A nanobody against a winged helix DNA-binding domain

The target is a winged helix DNA-binding domain-containing protein from Micrococcales, and the sequence may cover only one domain of it. The site consists mostly of helical surface, with some neighbouring loops.

Target sequence: MPAPVFDALIHEPTRMRLCALLIPVESRRFSGLRDELGISDSALSKHVRVLREHGYAQTVRRRTDGHDRLEVALTDVGRVAFCGHVAEIQRLARVVRRSESVRARRP

Starting nanobody (VHH): QVQLVESGGGVVQTGDSLMLSCTVSGHISNAIALGWFRQTPRKQREFVAAILVGNGNTIYGNSVKGRFTVSRDNAKNMVYLRMNSLKPEDTAVYFCAVIANDGSTNPPRSPHIYWGQGTQVTVSS

The two are predicted to dock like this:
Amino acid sequence: MPAPVFDALIHEPTRMRLCALLIPVESRRFSGLRDELGISDSALSKHVRVLREHGYAQTVRRRTDGHDRLEVALTDVGRVAFCGHVAEIQRLARVVRRSESVRARRP
Amino acid sequence: QVQLVESGGGVVQTGDSLMLSCTVSGHISNAIALGWFRQTPRKQREFVAAILVGNGNTIYGNSVKGRFTVSRDNAKNMVYLRMNSLKPEDTAVYFCAVIANDGSTNPPRSPHIYWGQGTQVTVSS
Repeated sequence: MPAPVFDALIHEPTRMRLCALLIPVESRRFSGLRDELGISDSALSKHVRVLREHGYAQTVRRRTDGHDRLEVALTDVGRVAFCGHVAEIQRLARVVRRSESVRARRP
Repeated sequence: QVQLVESGGGVVQTGDSLMLSCTVSGHISNAIALGWFRQTPRKQREFVAAILVGNGNTIYGNSVKGRFTVSRDNAKNMVYLRMNSLKPEDTAVYFCAVIANDGSTNPPRSPHIYWGQGTQVTVSS
């Protein structure tokens, strides 16, 4: 039996995009993530909270020029979980492509 | 249960290379990745490297990227960490780890990590 590597928490469309934006960097500013994703502050806060509560993300408040700036990062375990989930999606995609190749060979 | 046993630690000099080995035994049904963490007395346990069970891709912590290589041998149930260009800052207890995906269970809490006992690596100036 294959190990269950599919991660339903990460698979939510906004959280997938959020993880993808965070994977190549140490952290990103909350406002930058909000703008890139095209969602409200409250929606982004909710998604970040879900990830934080599962140990996949963390937030850092940085006080710069007298202002608090919220940054978001994947934890290292969150990076592993996201990459593991992508690997499972790729495996599932290969199953679909194999099925289509069999049908295409019999036009 | 899972059991993780590290070996290969020791004292080396700055610039040296060292390879750690970990024997992984027992049953783990939800493993996402095999890897390595490290700890110094002053800091929380730091991620070093991991290799994904599903596709063999590797993930590295920023402080070791380019210098360390994680690999595994499925036939021998072994996980390795090759450490090149060692620095005094790499001095730590190194732990082999299995990262499991508790997120597939309801309710998920946190990823679960199985830990080895650790092996000391000391890098002298």

Residues are numbered sequentially along each chain, not by an antibody scheme. All structures and effects on binding are computed, not measured. Each variant is compared with the baseline, the best design so far, and every replacement is in the binder.

At the start, binder I32, F47, I59 and I99 gather around target V80. Binder L52 and N55 lie further along that helix, P111 rests on target Y56 and V77, and framework N62 hydrogen-bonds to target E26.

The first variant is A33S+G103V+S104T. A33 in CDR1 grazes target V80, while in CDR3 G103 has no steady contact and S104 brushes target F6. The predicted effect is strongly negative. No reliable pose emerges. The two β-branched residues may restrict CDR3, but the three changes cannot be separated.

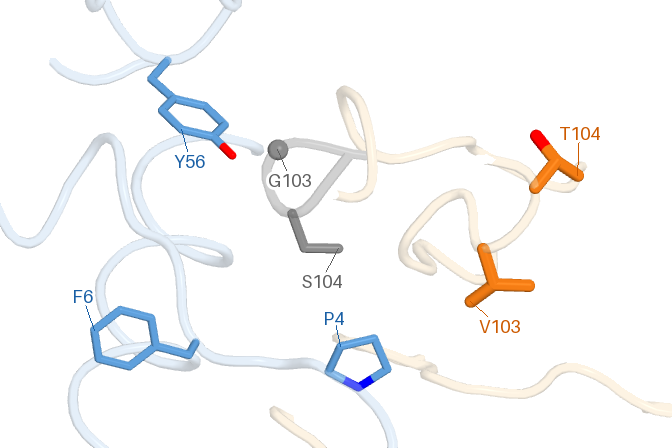
G103V+S104T overlaid on the baseline pose near target P4, F6 and Y56, with old side chains gray, new ones orange and target residues blue. In every panel, a dashed line is a polar contact in that particular model; the discussion ignores those that don't recur across predictions.

N55S shortens a CDR2 residue that lies against target A87. This variant scores far below the baseline, and the model cannot place it with confidence. Serine may cover less of A87, though that seems a small loss for so large an effect.

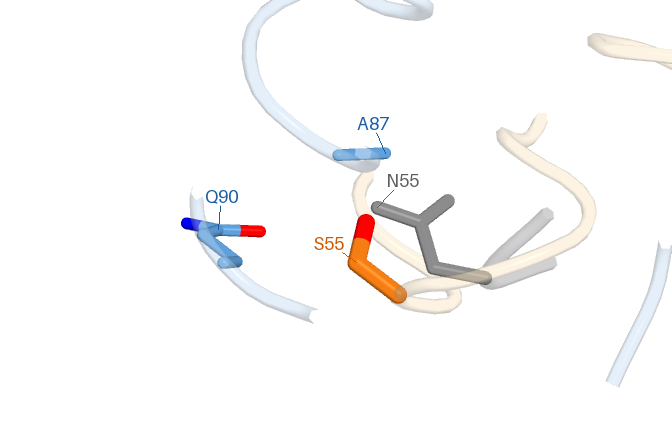
N55S beside target A87 and Q90.

N55S+G103Q+S110R combines the same replacement with two in CDR3, where G103 makes no steady contact and S110 only skims target H54. It is predicted to bind more tightly and becomes the baseline. Q103 hydrogen-bonds to target D7, Y56 and the backbone of L9, R110 lies against target H54, and S55 keeps a faint contact with target A87. Binder I113 gains target V77, while N62 loses its bond to target E26. Since N55S alone is predicted to be harmful, the gain probably comes from the longer CDR3 side chains, although neither is tested separately.

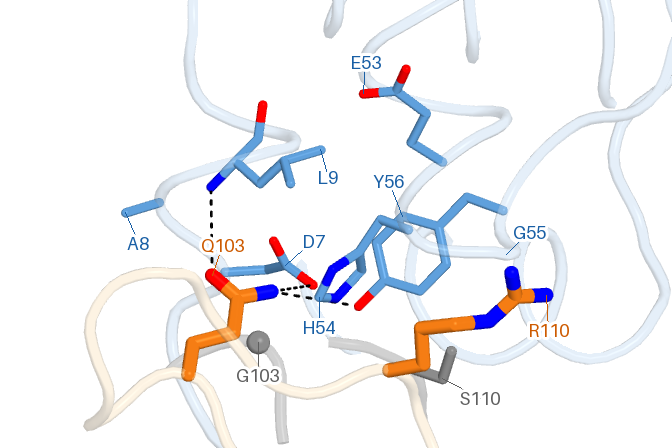
G103Q+S110R with target D7, L9, H54 and Y56.

A33L+G54S+P111E changes A33 at the edge of target V80, CDR2 G54, which has no steady contact, and P111, which sits on target H54, Y56 and V77. The combination is predicted to be very harmful. With no dependable pose, one can only infer a cause, such as a charge entering the largely nonpolar patch that proline covered.

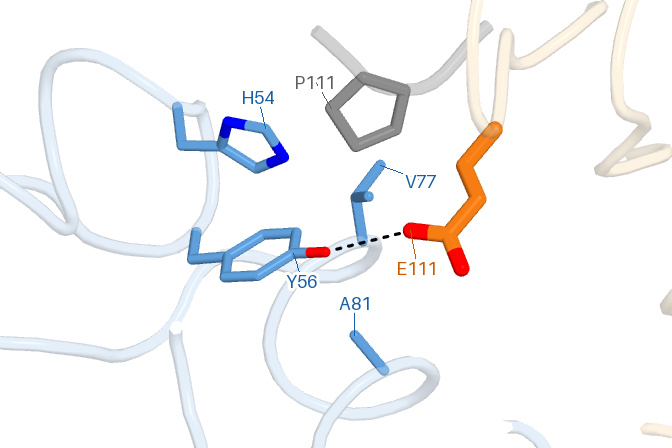
P111E near target H54, Y56 and V77.

In CDR1, I32R replaces an isoleucine nestled against target V80 and A81. Predicted binding is much weaker, and no convincing complex forms. A long, charged arginine probably suits these small hydrophobic residues poorly.

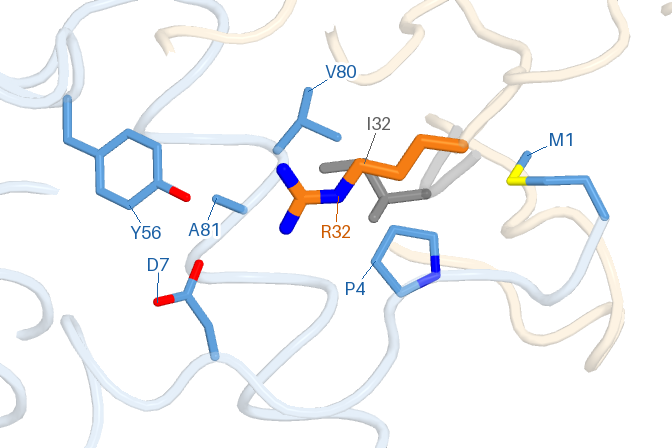
I32R with target P4, V80 and A81.

Next comes N57Y+P111T+I113L. N57 in CDR2 lightly touches target A87 and Q90, P111 covers target H54, Y56 and V77, and I113 also meets V77. The variant scores well below the baseline, with its placement uncertain. Both CDR3 contacts to target V77 change at once, which may matter, but the bulky tyrosine could also contribute.

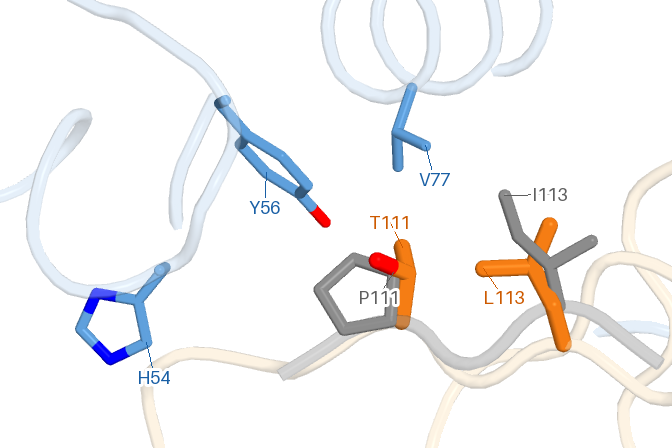
P111T+I113L beside target H54, Y56 and V77.

P111Q alters only the proline on target H54, Y56 and V77. Here the predicted effect is sharply negative, without a trustworthy pose. Even an uncharged replacement is costly, which suggests that proline supplies a compact nonpolar surface, a fixed bend in CDR3, or both.

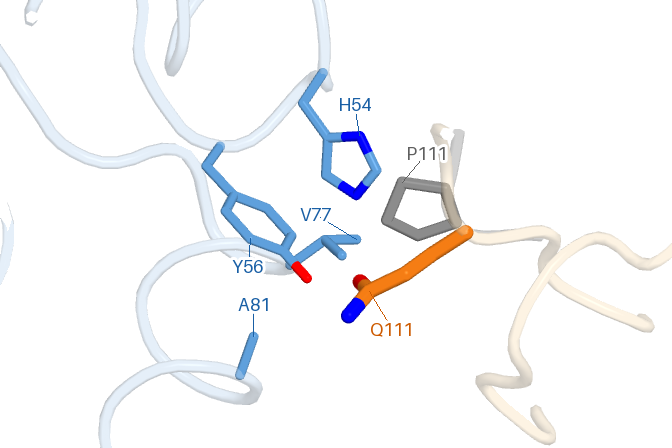
P111Q overlaid on the baseline pose at target H54, Y56 and V77.

Q103E swaps amide for carboxylate in the residue that hydrogen-bonds to target D7, Y56 and the L9 backbone. It is predicted to bind far more weakly, and its position on the target is unresolved. Glutamate has nearly the same shape as glutamine, so the likely causes are the lost hydrogen-bond donor and a negative charge next to target D7.

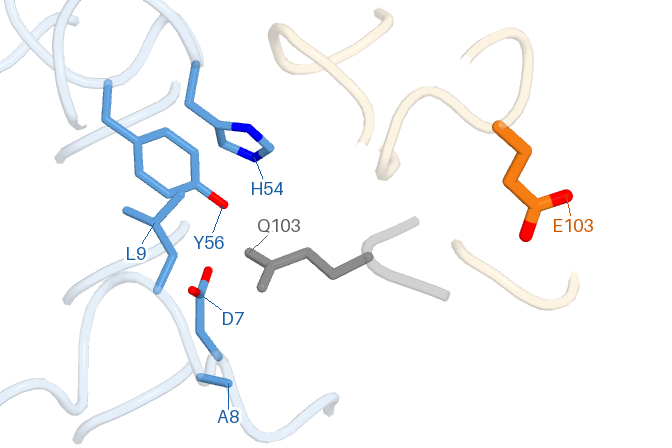
Q103E overlaid on the baseline pose near target D7, L9 and Y56.

Q103D+R110E+P111V changes that same glutamine, the arginine on target H54 and the proline on target H54, Y56 and V77. This is predicted to be severely harmful, leaving no credible pose. The new acids would lie near target D7 and E53, and valine lacks proline's ring, so any of the three could be responsible.

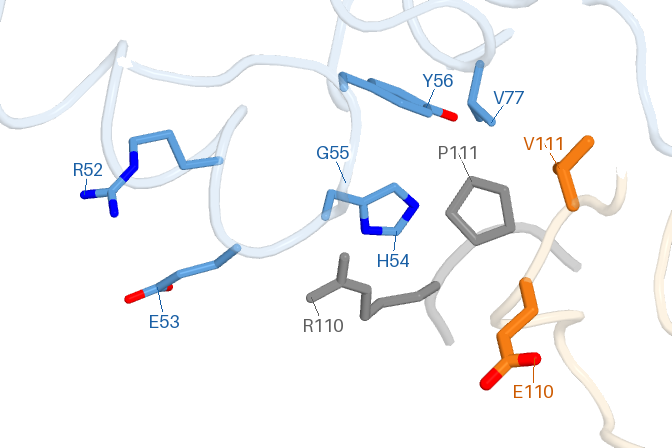
P111V+R110E near target E53, H54, Y56 and V77.

I32L+A50L+I59F keeps all three positions hydrophobic. I32 contacts target V80 and A81. In CDR2, A50 has no steady contact and I59 rests on target V80 and C83. The variant scores far below the baseline and does not dock reliably. Added bulk or altered branching may spoil the fit around target V80.

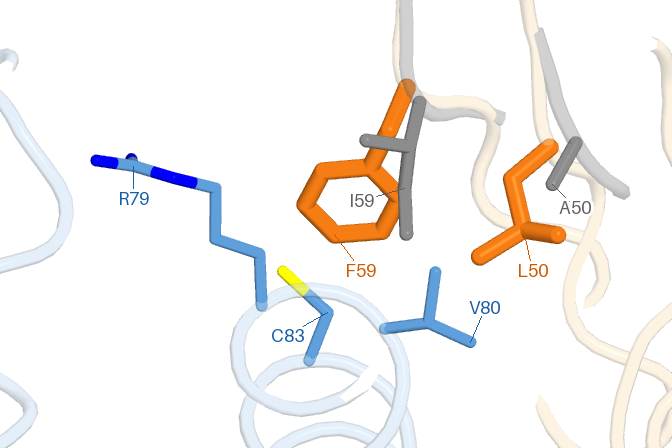
I59F+A50L overlaid on the baseline pose by target R79, V80 and C83.

A33L+A50V+I59V enlarges A33, which grazes target V80, and A50, which has no steady contact, while trimming I59 on target V80 and C83. The predicted effect is heavily negative, with no well-defined complex. The alanines may have little room to grow, or valine may fall short of the helix.

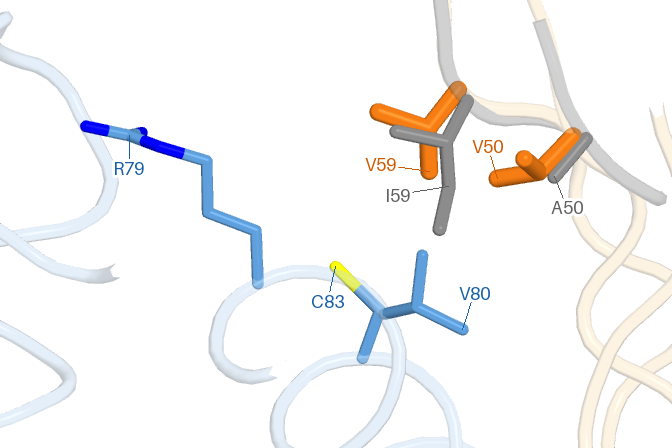
I59V+A50V overlaid on the baseline pose by target R79, V80 and C83.

S55N+Q103S+R110K restores asparagine where serine brushes target A87, shortens the glutamine bonded to target D7, Y56 and L9, and exchanges the base on target H54. It is predicted to bind more weakly. N55 again lies against target A87 and K110 keeps H54, but S103 has no steady contact and binder I113 loses target V77. Serine is probably too short to reach glutamine's partners.

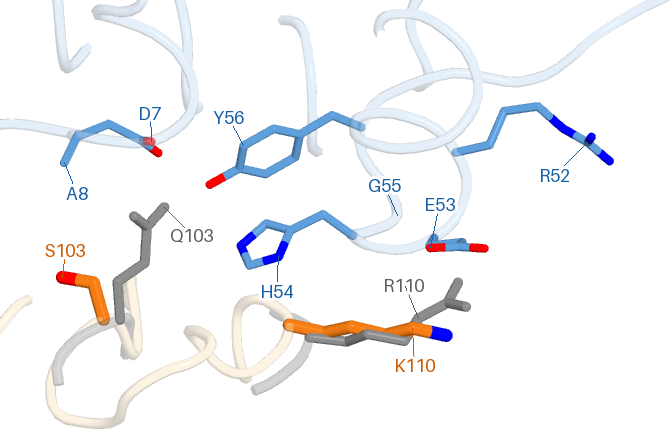
Q103S+R110K with target D7, E53, H54 and Y56.

I28V trims a CDR1 residue with no steady target contact. The replacement is predicted to be harmless but brings no gain, so the baseline stays. V28 also remains off the target, which plausibly explains the tolerance. Binder V53 loses a contact with target P2 at no evident cost.

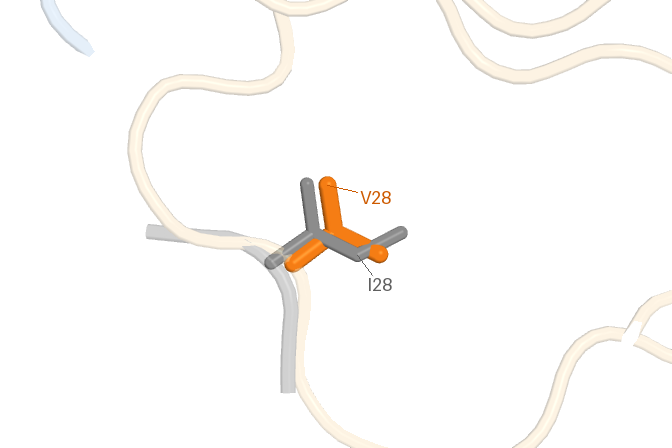
I28V, with no target residue close enough to draw.

A31V+N101E+R110E involves A31 in CDR1, which has no steady contact, N101 in CDR3, which hydrogen-bonds to target D7 and Y56, and R110 on target H54. Binding is predicted to be much weaker, and no pose is dependable. Repulsion from target D7 and E53 is a reasonable guess, though no single replacement is isolated.

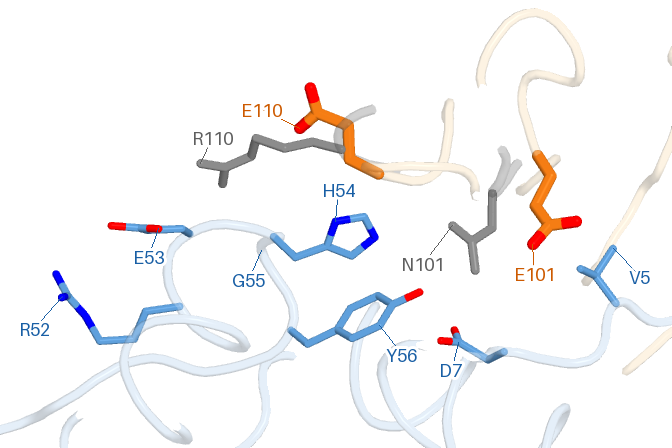
R110E+N101E overlaid on the baseline pose near target D7, E53, H54 and Y56.

In N57S+Q103S+H112K, the old N57 skims target A87 and Q90, Q103 bonds to target D7, Y56 and L9, and H112 in CDR3 has no steady contact. The variant scores far below the baseline. None of the new residues holds a contact with the target. Losing the glutamine's bonds probably hurts, but the drop exceeds that of the earlier Q103S variant, so the accompanying changes seem to matter too.

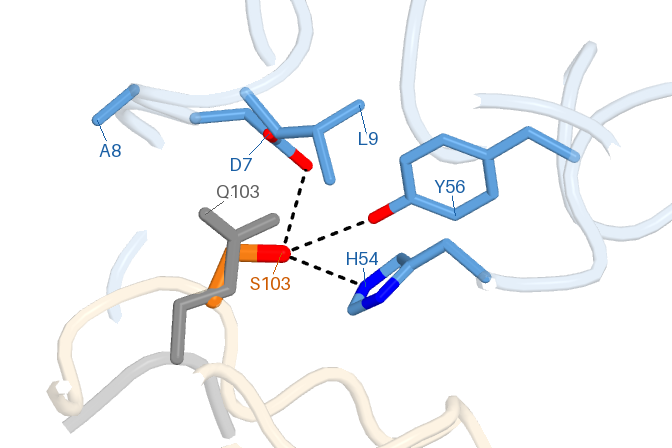
Q103S near target D7, L9 and Y56.

L52I moves the branch point of a CDR2 side chain that lies on target C83 and G84. It is predicted to be helpful and becomes the baseline. I52 keeps target G84 but not C83, and binder V53 loses target P2, so the contacts do not explain the gain. Isoleucine may fit better over the glycine or steady its own strand.

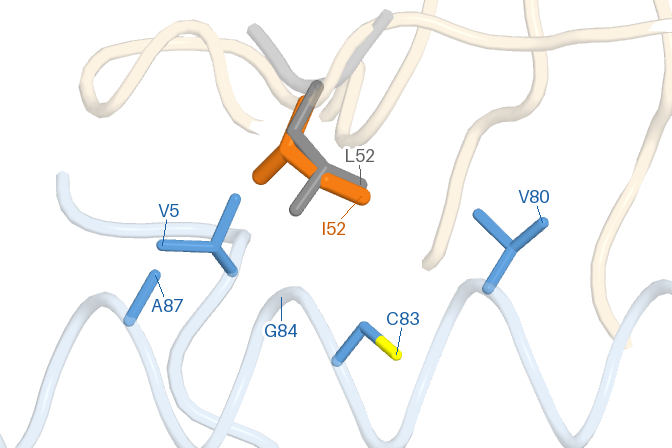
L52I beside target C83 and G84.

A31P+N57H+Q103V starts from this baseline, in which A31 brushes target P4, N57 brushes target A87 and Q90, and Q103 lies against target D7 and hydrogen-bonds to it and to the backbone of A8 and L9. The predicted effect is negative. P31 has no steady contact and H57 only grazes target C83. V103 rests on target D7 and H54, while binder R110 loses H54 and V53 regains target P2. Valine's side chain cannot hydrogen-bond, and its packing probably does not compensate.

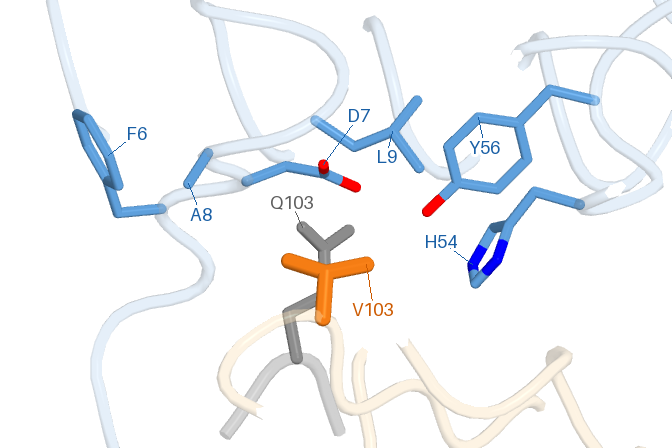
Q103V with target D7, A8, L9 and H54.

The best design carries L52I+N55S+G103Q+S110R. It is predicted to bind far more tightly than the start, with moderate confidence in the modelled interface.

Final sequence: QVQLVESGGGVVQTGDSLMLSCTVSGHISNAIALGWFRQTPRKQREFVAAIIVGSGNTIYGNSVKGRFTVSRDNAKNMVYLRMNSLKPEDTAVYFCAVIANDQSTNPPRRPHIYWGQGTQVTVSS

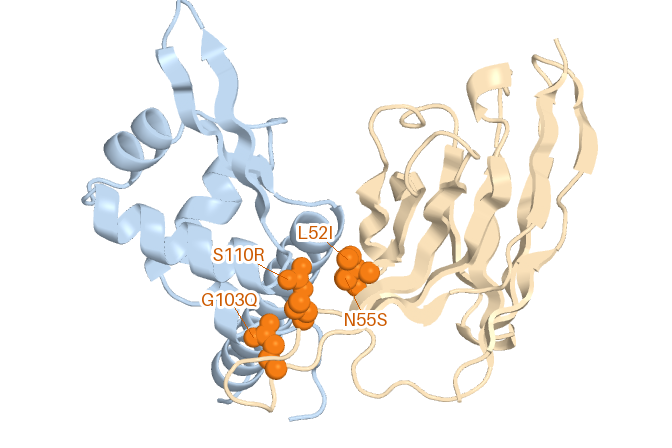
The final complex, with the target pale blue, the binder pale orange and side chains that differ from the start as orange spheres.

The predictions favor a closely fitted hydrophobic face on the target helix around V80. Binder I32, F47, I59 and I99 surround that residue, isoleucine is preferred to leucine at binder position 52 over target G84, and I113 covers target V77. Proline appears to suit binder position 111, against target H54, Y56 and V77.

Near target D7, the predictions favor neutral amides able to donate hydrogen bonds. Binder N101 reaches target D7 and Y56, and Q103 reaches D7 and the backbone of A8 and L9. Binder R110 adds a long basic side chain that lies on target H54 and bonds to the backbone of E53, though its separate value is untested.

The clearest things to avoid are an acid at binder position 103, arginine at 32 and glutamine in place of P111. Acids at 101 or 110, short side chains at 103 and extra bulk at 33 or 50 also look unfavorable, but only on the evidence of combined replacements. Serine at binder position 55 is predicted to be harmful alone and appears tolerated alongside Q103 and R110.